Fitting a nanobody to an acidic patch on a serine protease

An aspartate sits on a helix of a serine protease from Flavobacteriaceae, in a patch where glutamates mix with a few hydrophobic side chains. That patch is the site for a 116-residue nanobody. Every structure and binding effect here is computed, with nothing measured.

Target: MKMRLLNVVPVLFVLFLSSCTTDTLEELPIVEADNIVLLESEILEIVNDHRTSLDMNKLLYSTVAYKYANIHTDYMISKGSLSHDNFSSRASSIASEEDVELVAENVAKNYDTAEGAFEGWYNSVNHRKTMEGDFTHTAVSVKKDQNGNFYFTQLFYRK

Starting nanobody: QVQLVESGGGLVRTGGSLRLSCAASGSISKNSFIKWYRQAPGLQREWIATIYSPKLKLYASSVEGRFTGSRENEETVYLYLNNLEPEDTAVYYCEVRNLAEQTSYWGQGTQVTVSS

Here is the predicted structure of the unmutated complex.
Amino acid sequence: MKMRLLNVVPVLFVLFLSSCTTDTLEELPIVEADNIVLLESEILEIVNDHRTSLDMNKLLYSTVAYKYANIHTDYMISKGSLSHDNFSSRASSIASEEDVELVAENVAKNYDTAEGAFEGWYNSVNHRKTMEGDFTHTAVSVKKDQNGNFYFTQLFYRK
Amino acid sequence: QVQLVESGGGLVRTGGSLRLSCAASGSISKNSFIKWYRQAPGLQREWIATIYSPKLKLYASSVEGRFTGSRENEETVYLYLNNLEPEDTAVYYCEVRNLAEQTSYWGQGTQVTVSS
């Protein structure tokens, strides 16, 4: 039985889930940070090699997932903290553009290398299970804030 | 640009060991992933290992614990094959993937034959 995206959304979190951030019209606009495309590509390759080492399917890159991963990475940079805020909205937006059965998300910050970010997720049971989940598509967003700190969002979905 | 040559293949008995090398005609960028594949007759090419860094290496389940990859220097990469079995008989290929330039370089392969 397929879960409906709008009614049930599985999400894996870092333990430091978002606090009381709100999406209000009175806040300053979120500034778009530049992508670190090399790290994004490296993480996608490592995650797919990891899945292959477990005899699982490789995930296909999705420009739709990339769009929403970038929006969320900019959001986390604007707040200076990791968050899954607005995950249901991102999942619904992906569903409006694709025919998806499941959406999940991993976030991280303060890693300097793709290997480091991957190991951070691998060493967390919930994040590892997300990378090993029954998905078909993914995208990775990596951006640097003004202080040089890296923020990471990986979105996954099953089509 | 960069040309790769695999070597070190040969005939070995079951339980034997080989060291494969992958030599580049120029420097392998630090931003490159070093990947190893093999292809048995009549089968599709199978990924077996990737070396990302000295600390992160991933292996296919069929070779984990028996094969070890390493990067010797900017021009040479090794794959150590231990406890070889007849099912390991294949042509072994290295690939250097430069993700920054979105390029991939392949060698011609080296034959490994494992006898009973």

Numbering runs sequentially along each chain, with no antibody scheme. The aspartate is the target's D49. At the start, the binder's T50 and Y52 hydrogen bond to it, and the binder's K35 forms salt bridges with both D49 and nearby target E45. The binder's R97 also pairs with E45, while its F33, W47, L56, L58 and L99 lie against the surrounding surface. Substitutions are always in the binder, and each mutant is compared with the template, the best design so far.

On a quick pass, L99V seems to help predicted binding. In CDR3, leucine rests against target E42, whereas valine reaches L38 and S41 as well. Binder F33 and R97 lose some packing with target E45, but the shorter, branched side chain probably fits this stretch of helix better. This mutant becomes the template.

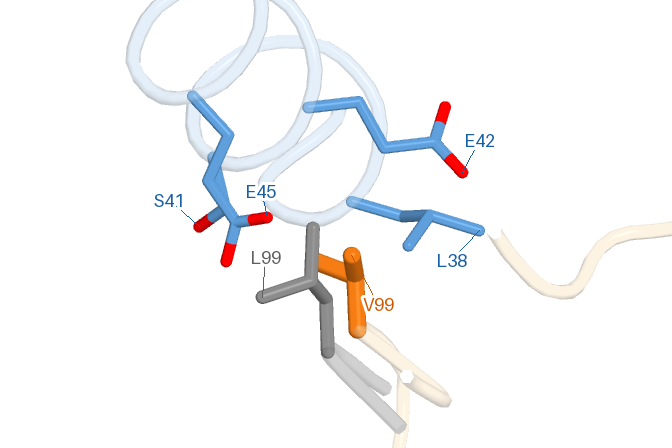
L99V beside target L38, S41, E42 and E45, with the old side chain gray, the new one orange and the target's residues blue. These views use one predicted model apiece and draw its polar contacts as dashes; the text goes by what most predictions agree on, which may be fewer bonds.

For S53T+Y59K, the predicted call is reduced binding. In CDR2, threonine turns a glancing contact with target E115 into a closer one, and position 59 only grazes the target's S53 as either tyrosine or lysine. These contacts do not explain the decline, and the template stays.

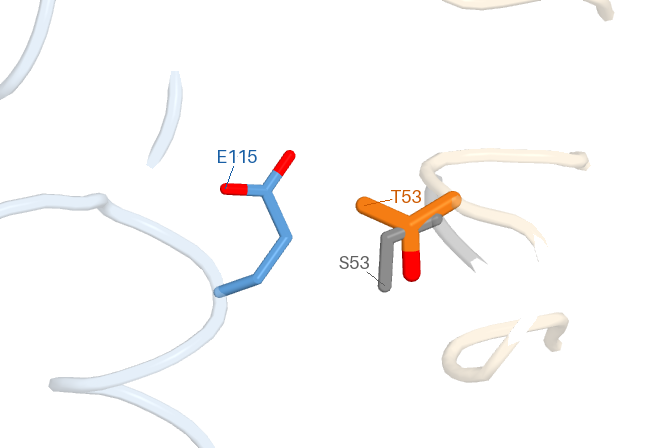
S53T next to target E115.

Against the target, Y52F+K55H+V99N is predicted to perform worse than the template, and it docks differently. Phenylalanine lacks the hydroxyl that lets Y52 bond to target D49, and it ends up against F118 and Y122. N99 leaves the target's L38 region for Y111 and a hydrogen bond to E119, while position 55 shifts from brushing target E119 to brushing S53. With the whole binder displaced, no single substitution can be blamed.

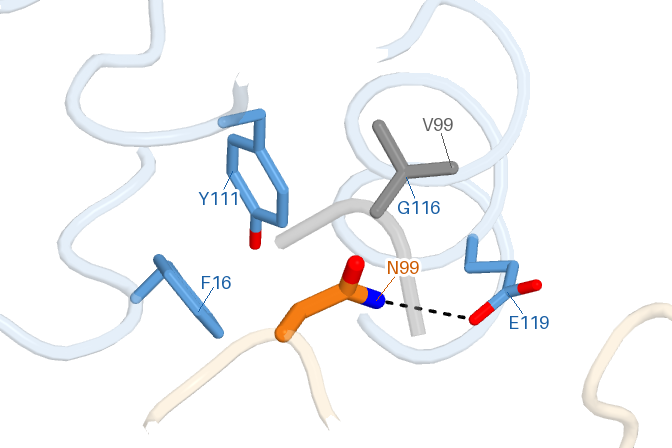
V99N with the old binder laid onto the new pose, near target F16, Y111, G116 and E119.

The predicted consequence of Y52T+L58R+R97S is greatly weakened binding. The mutant has no reliable placement, so only the old contacts can be read. It alters the tyrosine bonded to target D49, the leucine lying over D49 and H50, and the arginine paired with E45. Any of these could matter.

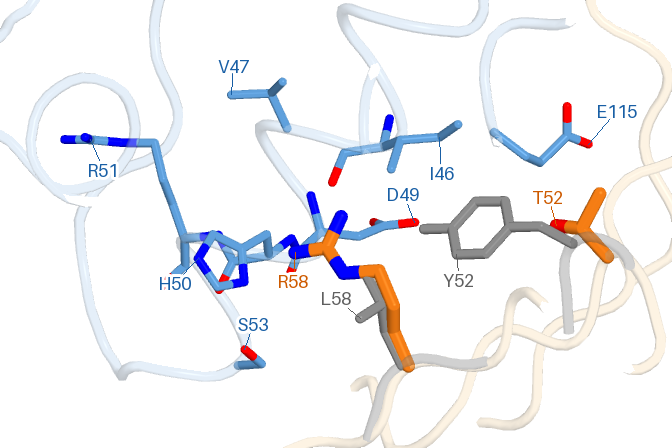
L58R and Y52T laid onto the earlier design's pose, near target I46, D49, H50 and E115.

At first look, F33L+L58M+R97Y seems to hurt predicted binding badly, and its position on the target is uncertain. In CDR1, leucine replaces the ring that covers target E42 and I46. Methionine keeps position 58 hydrophobic but more flexible, and tyrosine at 97 has no charge to offer target E45.

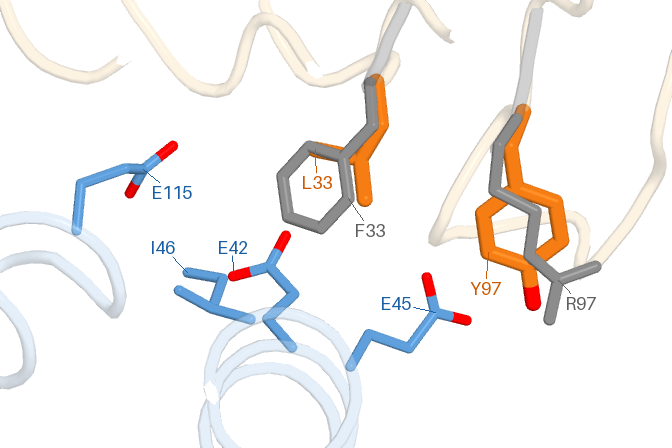
F33L and R97Y laid onto the earlier design's pose, near target E42, E45, I46 and E115.

Y52W+R97E comes with a prediction of sharply reduced binding, and no dependable complex emerges. Tryptophan puts a larger ring where tyrosine fits among target I46, D49 and E115. Glutamate reverses the charge facing target E45, which plausibly turns attraction into repulsion.

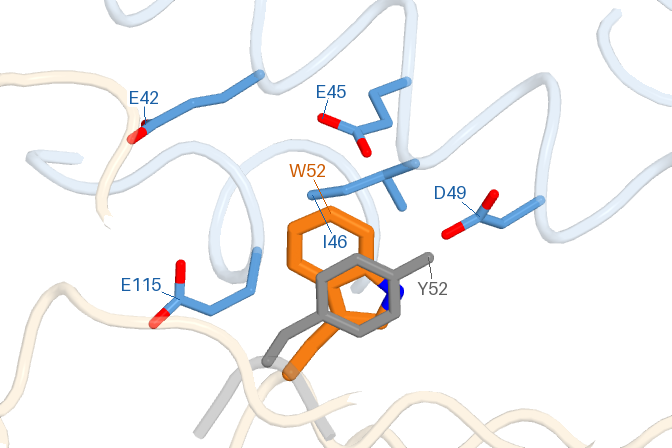
Y52W among target E42, E45, I46, D49 and E115.

Y59V+R97E is predicted to do far worse than the template, again without a settled pose. Y59 hardly meets the target, so suspicion falls on the broken salt bridge between binder R97 and target E45. Valine could still disturb the nanobody's own structure.

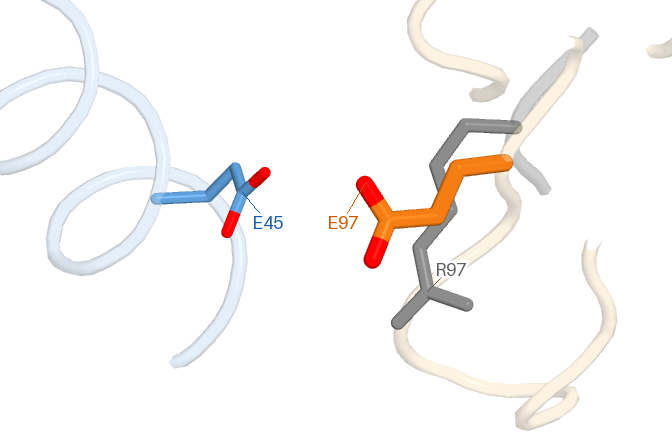
R97E opposite target E45.

With Y52T+K55G+A100V, the computed result is strengthened binding. Threonine gives up the tyrosine's bond to target D49, stays against I46 and E115, and hydrogen bonds to E115. Glycine drops the lysine's faint contact with target E119, and valine meets target L38 as alanine does. Elsewhere, binder N31 gains contact with L38, and binder F33 and K35 close in on E45, while binder V99 leaves L38 and binder S61 loses its bond to target D55.

The credit cannot be divided, but Y52T is evidently tolerable here, which points toward L58R or R97S in the earlier mutant that carried it. All three substitutions enter the template.

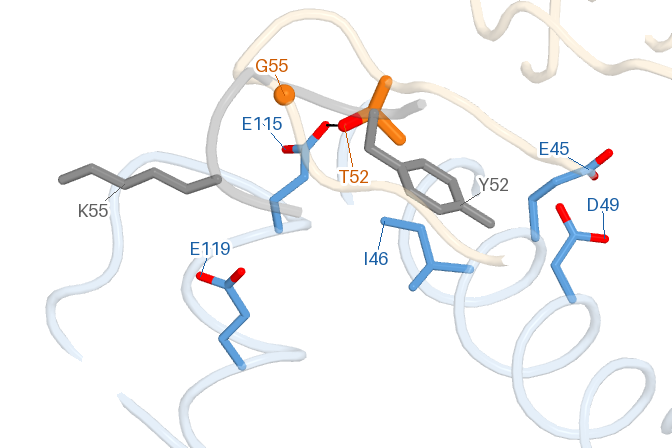
Y52T and K55G near target E45, I46, D49, E115 and E119.

L56P+R97L seems very damaging to predicted binding, leaving no trustworthy model of the complex. In the template, L56 nestles among target I46, E115, F118 and E119. Proline shortens that reach and constrains the CDR2 backbone, while leucine at 97 removes the ion pair with target E45.

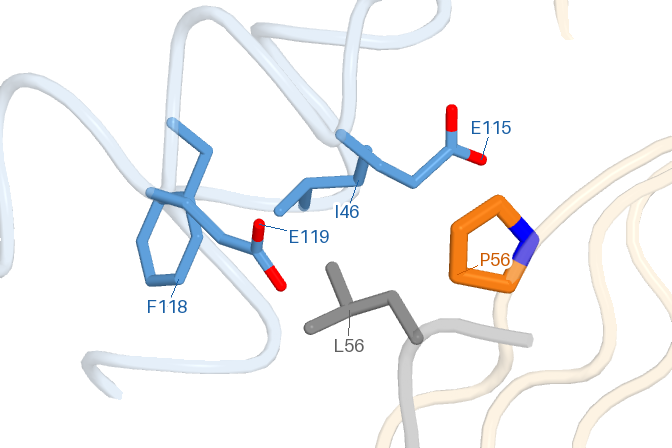
L56P beside target I46, E115, F118 and E119.

The prediction for L56N+Y59D is much weaker binding, with no clear docking position even though R97 is intact. Asparagine puts a polar amide where leucine meets the hydrophobic I46 and F118 of the target. Aspartate adds negative charge at the edge of an already acidic site. Either is a plausible cost.

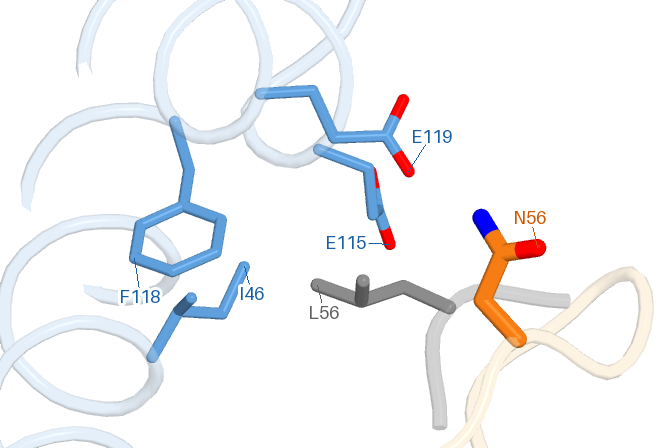
L56N laid onto the earlier design's pose, near target I46, E115, F118 and E119.

N31V performs on par with the template in the predictions. Asparagine and valine both lean on target L38, so a more hydrophobic side chain at this CDR1 position appears to add little. The template keeps N31.

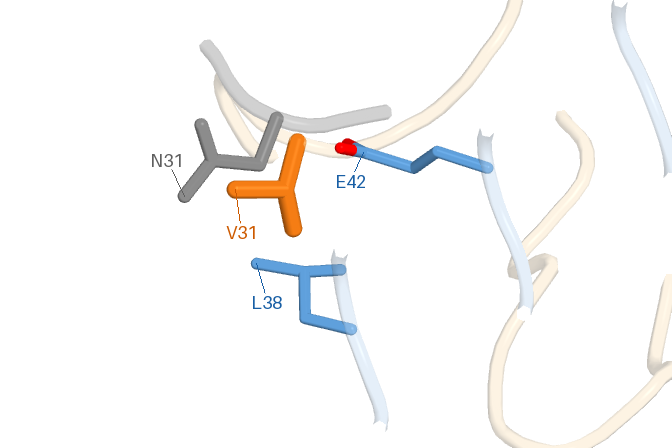
N31V near target L38 and E42.

The expected effect of P54S+V100L is stronger binding. Proline simply touches target E115, but serine also hydrogen bonds to it through both side chain and backbone. That suits the chemistry, since proline has no backbone NH to give a carboxylate. Leucine at 100 extends the hydrophobic contact from target L38 to V37.

Binder S53 gains a hydrogen bond to target E42, and binder R97 lies closer against E45. Binder K35 loses some packing with E45 but is no longer near the like charge of target K58. Either substitution could drive the gain, and both are carried forward.

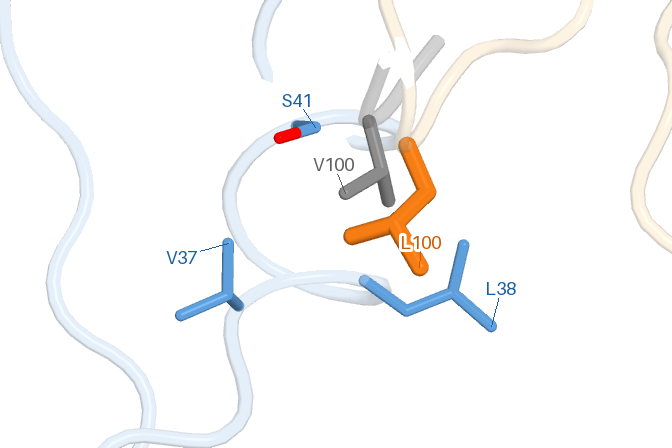
V100L beside target V37, L38 and S41.

K57I seems to hurt binding in the model. Neither side chain makes lasting contact with the target, yet binder L56 slips off target I46 and binder R97 loses packing with E45. The effect is probably indirect, through the shape of CDR2 or the loss of positive charge near an acidic surface. K57 stays.

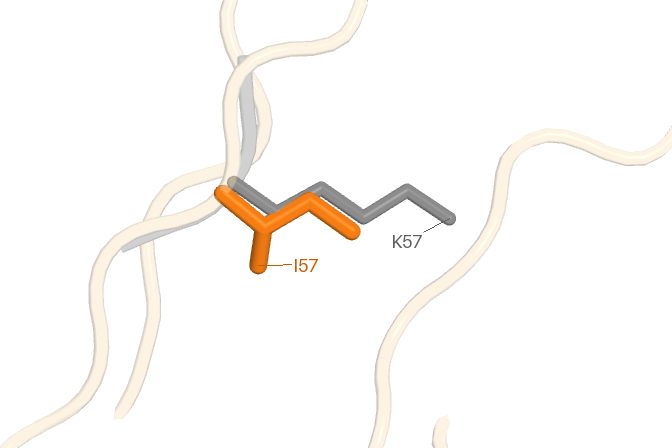
K57I, with no target residue close enough to be drawn.

For K30L+N31T+L56Y, the computed verdict is greatly reduced binding. Position 30 stays clear of the target, and threonine at 31 firms up a light contact with target L38. Tyrosine at 56 keeps target E115 and F118 and adds E119, but loses I46, while binder S54 loses its packing and backbone bond with E115. The bulky ring may be unsettling the loop, though the other substitutions could contribute.

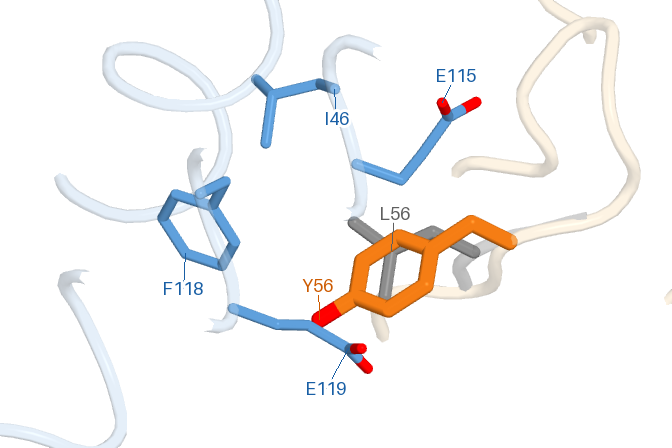
L56Y among target I46, E115, F118 and E119.

F33Y+K35Q+L100N is modelled as far worse than the template and cannot be placed with confidence. Glutamine removes the charge that bridges target E45 and D49. Tyrosine adds a hydroxyl to the ring over target E42, E45 and I46, and asparagine puts a polar group where leucine covers V37 and L38. Their separate costs are unknown.

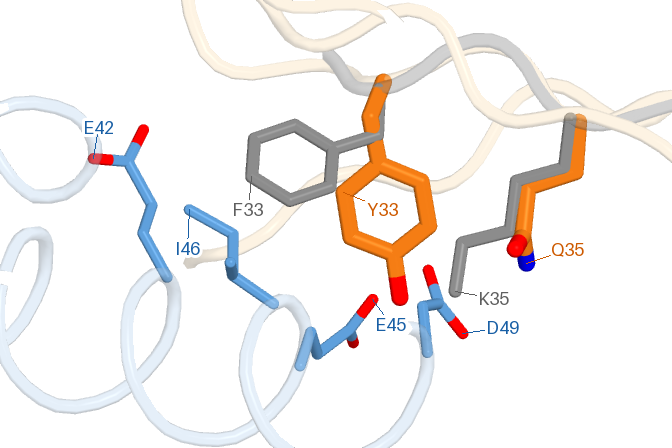
F33Y and K35Q laid onto the earlier design's pose, near target E42, E45, I46 and D49.

K30L+S53L+R97S leads to severely weakened predicted binding. L30 makes no regular contact, and leucine at 53 forfeits the serine's hydrogen bond to target E42. Serine at 97 only skims target E45, where arginine lies alongside it and forms a salt bridge. Binder V99 also comes away from E42 and E45, suggesting that the arginine helps seat CDR3.

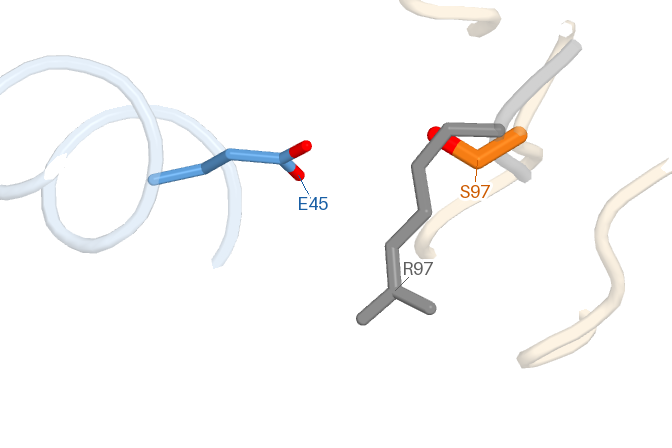
R97S facing target E45.

L58R alone seems to hurt predicted binding a great deal. Arginine might look ideal beside target D49, but it forms no salt bridge there, and trades the leucine's contact with D49 for one with H50. Binder K35 gains packing with target E45, while binder W47, S54 and L56 lose theirs with target T52, E115 and I46, respectively. The long, charged side chain probably disrupts a close fit.

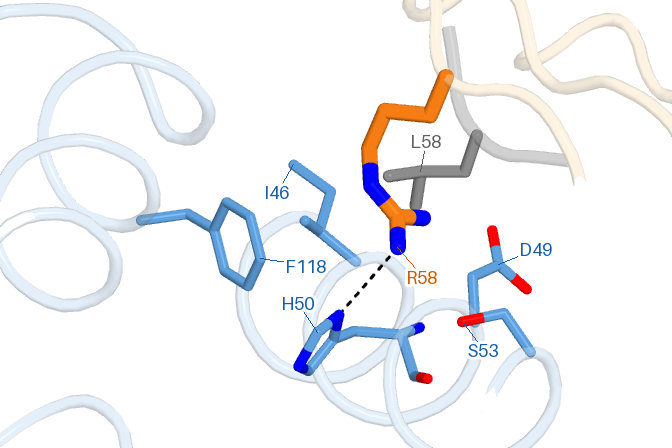
L58R near target I46, D49, H50, S53 and F118.

The predicted call on L56Y by itself is reduced binding. Tyrosine keeps target E115 and picks up E119, but leaves the hydrophobic I46 and F118. Both mutants carrying this substitution lose I46, suggesting that leucine fits where the ring does not. The drop is smaller than with K30L+N31T+L56Y, so the CDR1 substitutions probably add to the harm there.

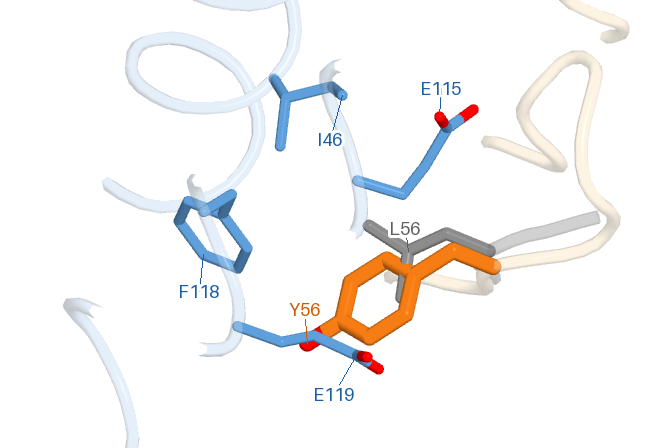
L56Y beside target I46, E115, F118 and E119.

The best design overall is the template, which differs from the start by Y52T+P54S+K55G+L99V+A100L. It is predicted to bind far better than the starting nanobody, and its interface is modelled with confidence.

Final nanobody: QVQLVESGGGLVRTGGSLRLSCAASGSISKNSFIKWYRQAPGLQREWIATITSSGLKLYASSVEGRFTGSRENEETVYLYLNNLEPEDTAVYYCEVRNVLEQTSYWGQGTQVTVSS

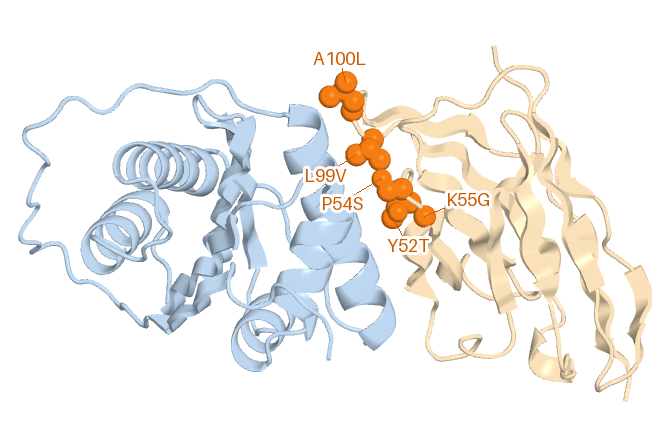
The whole final complex, with the target pale blue, the binder pale orange and the side chains that differ from the start as orange spheres.

For this target, the predictions favor positive charge in specific places: binder K35 between target E45 and D49, and binder R97 against E45. Every mutant that replaces either fares far worse, although always alongside other substitutions. They also favor small hydroxyl side chains in CDR2, with T50 bonding to target D49, T52 and S54 to E115, and S53 to E42. Glycine at 55 accompanies that arrangement but is never tested alone.

Around those polar contacts, the predictions favor well-fitted hydrophobic residues. Binder F33 covers target E42, E45 and I46, and binder W47 lies over D49, T52 and S53. Leucines at 56 and 58 meet target I46 and F118, and target D49, respectively. In CDR3, valine at 99 fits against target S41, E42 and E45, and leucine at 100 reaches V37 and L38.

The clearest things to avoid are arginine at 58, tyrosine at 56 and isoleucine at 57, each predicted to weaken binding on its own. Neutral or acidic replacements at 97 also look costly. Acidic as the site is, the predictions favor a positive side chain in the interface only where it fits and can pair with a carboxylate.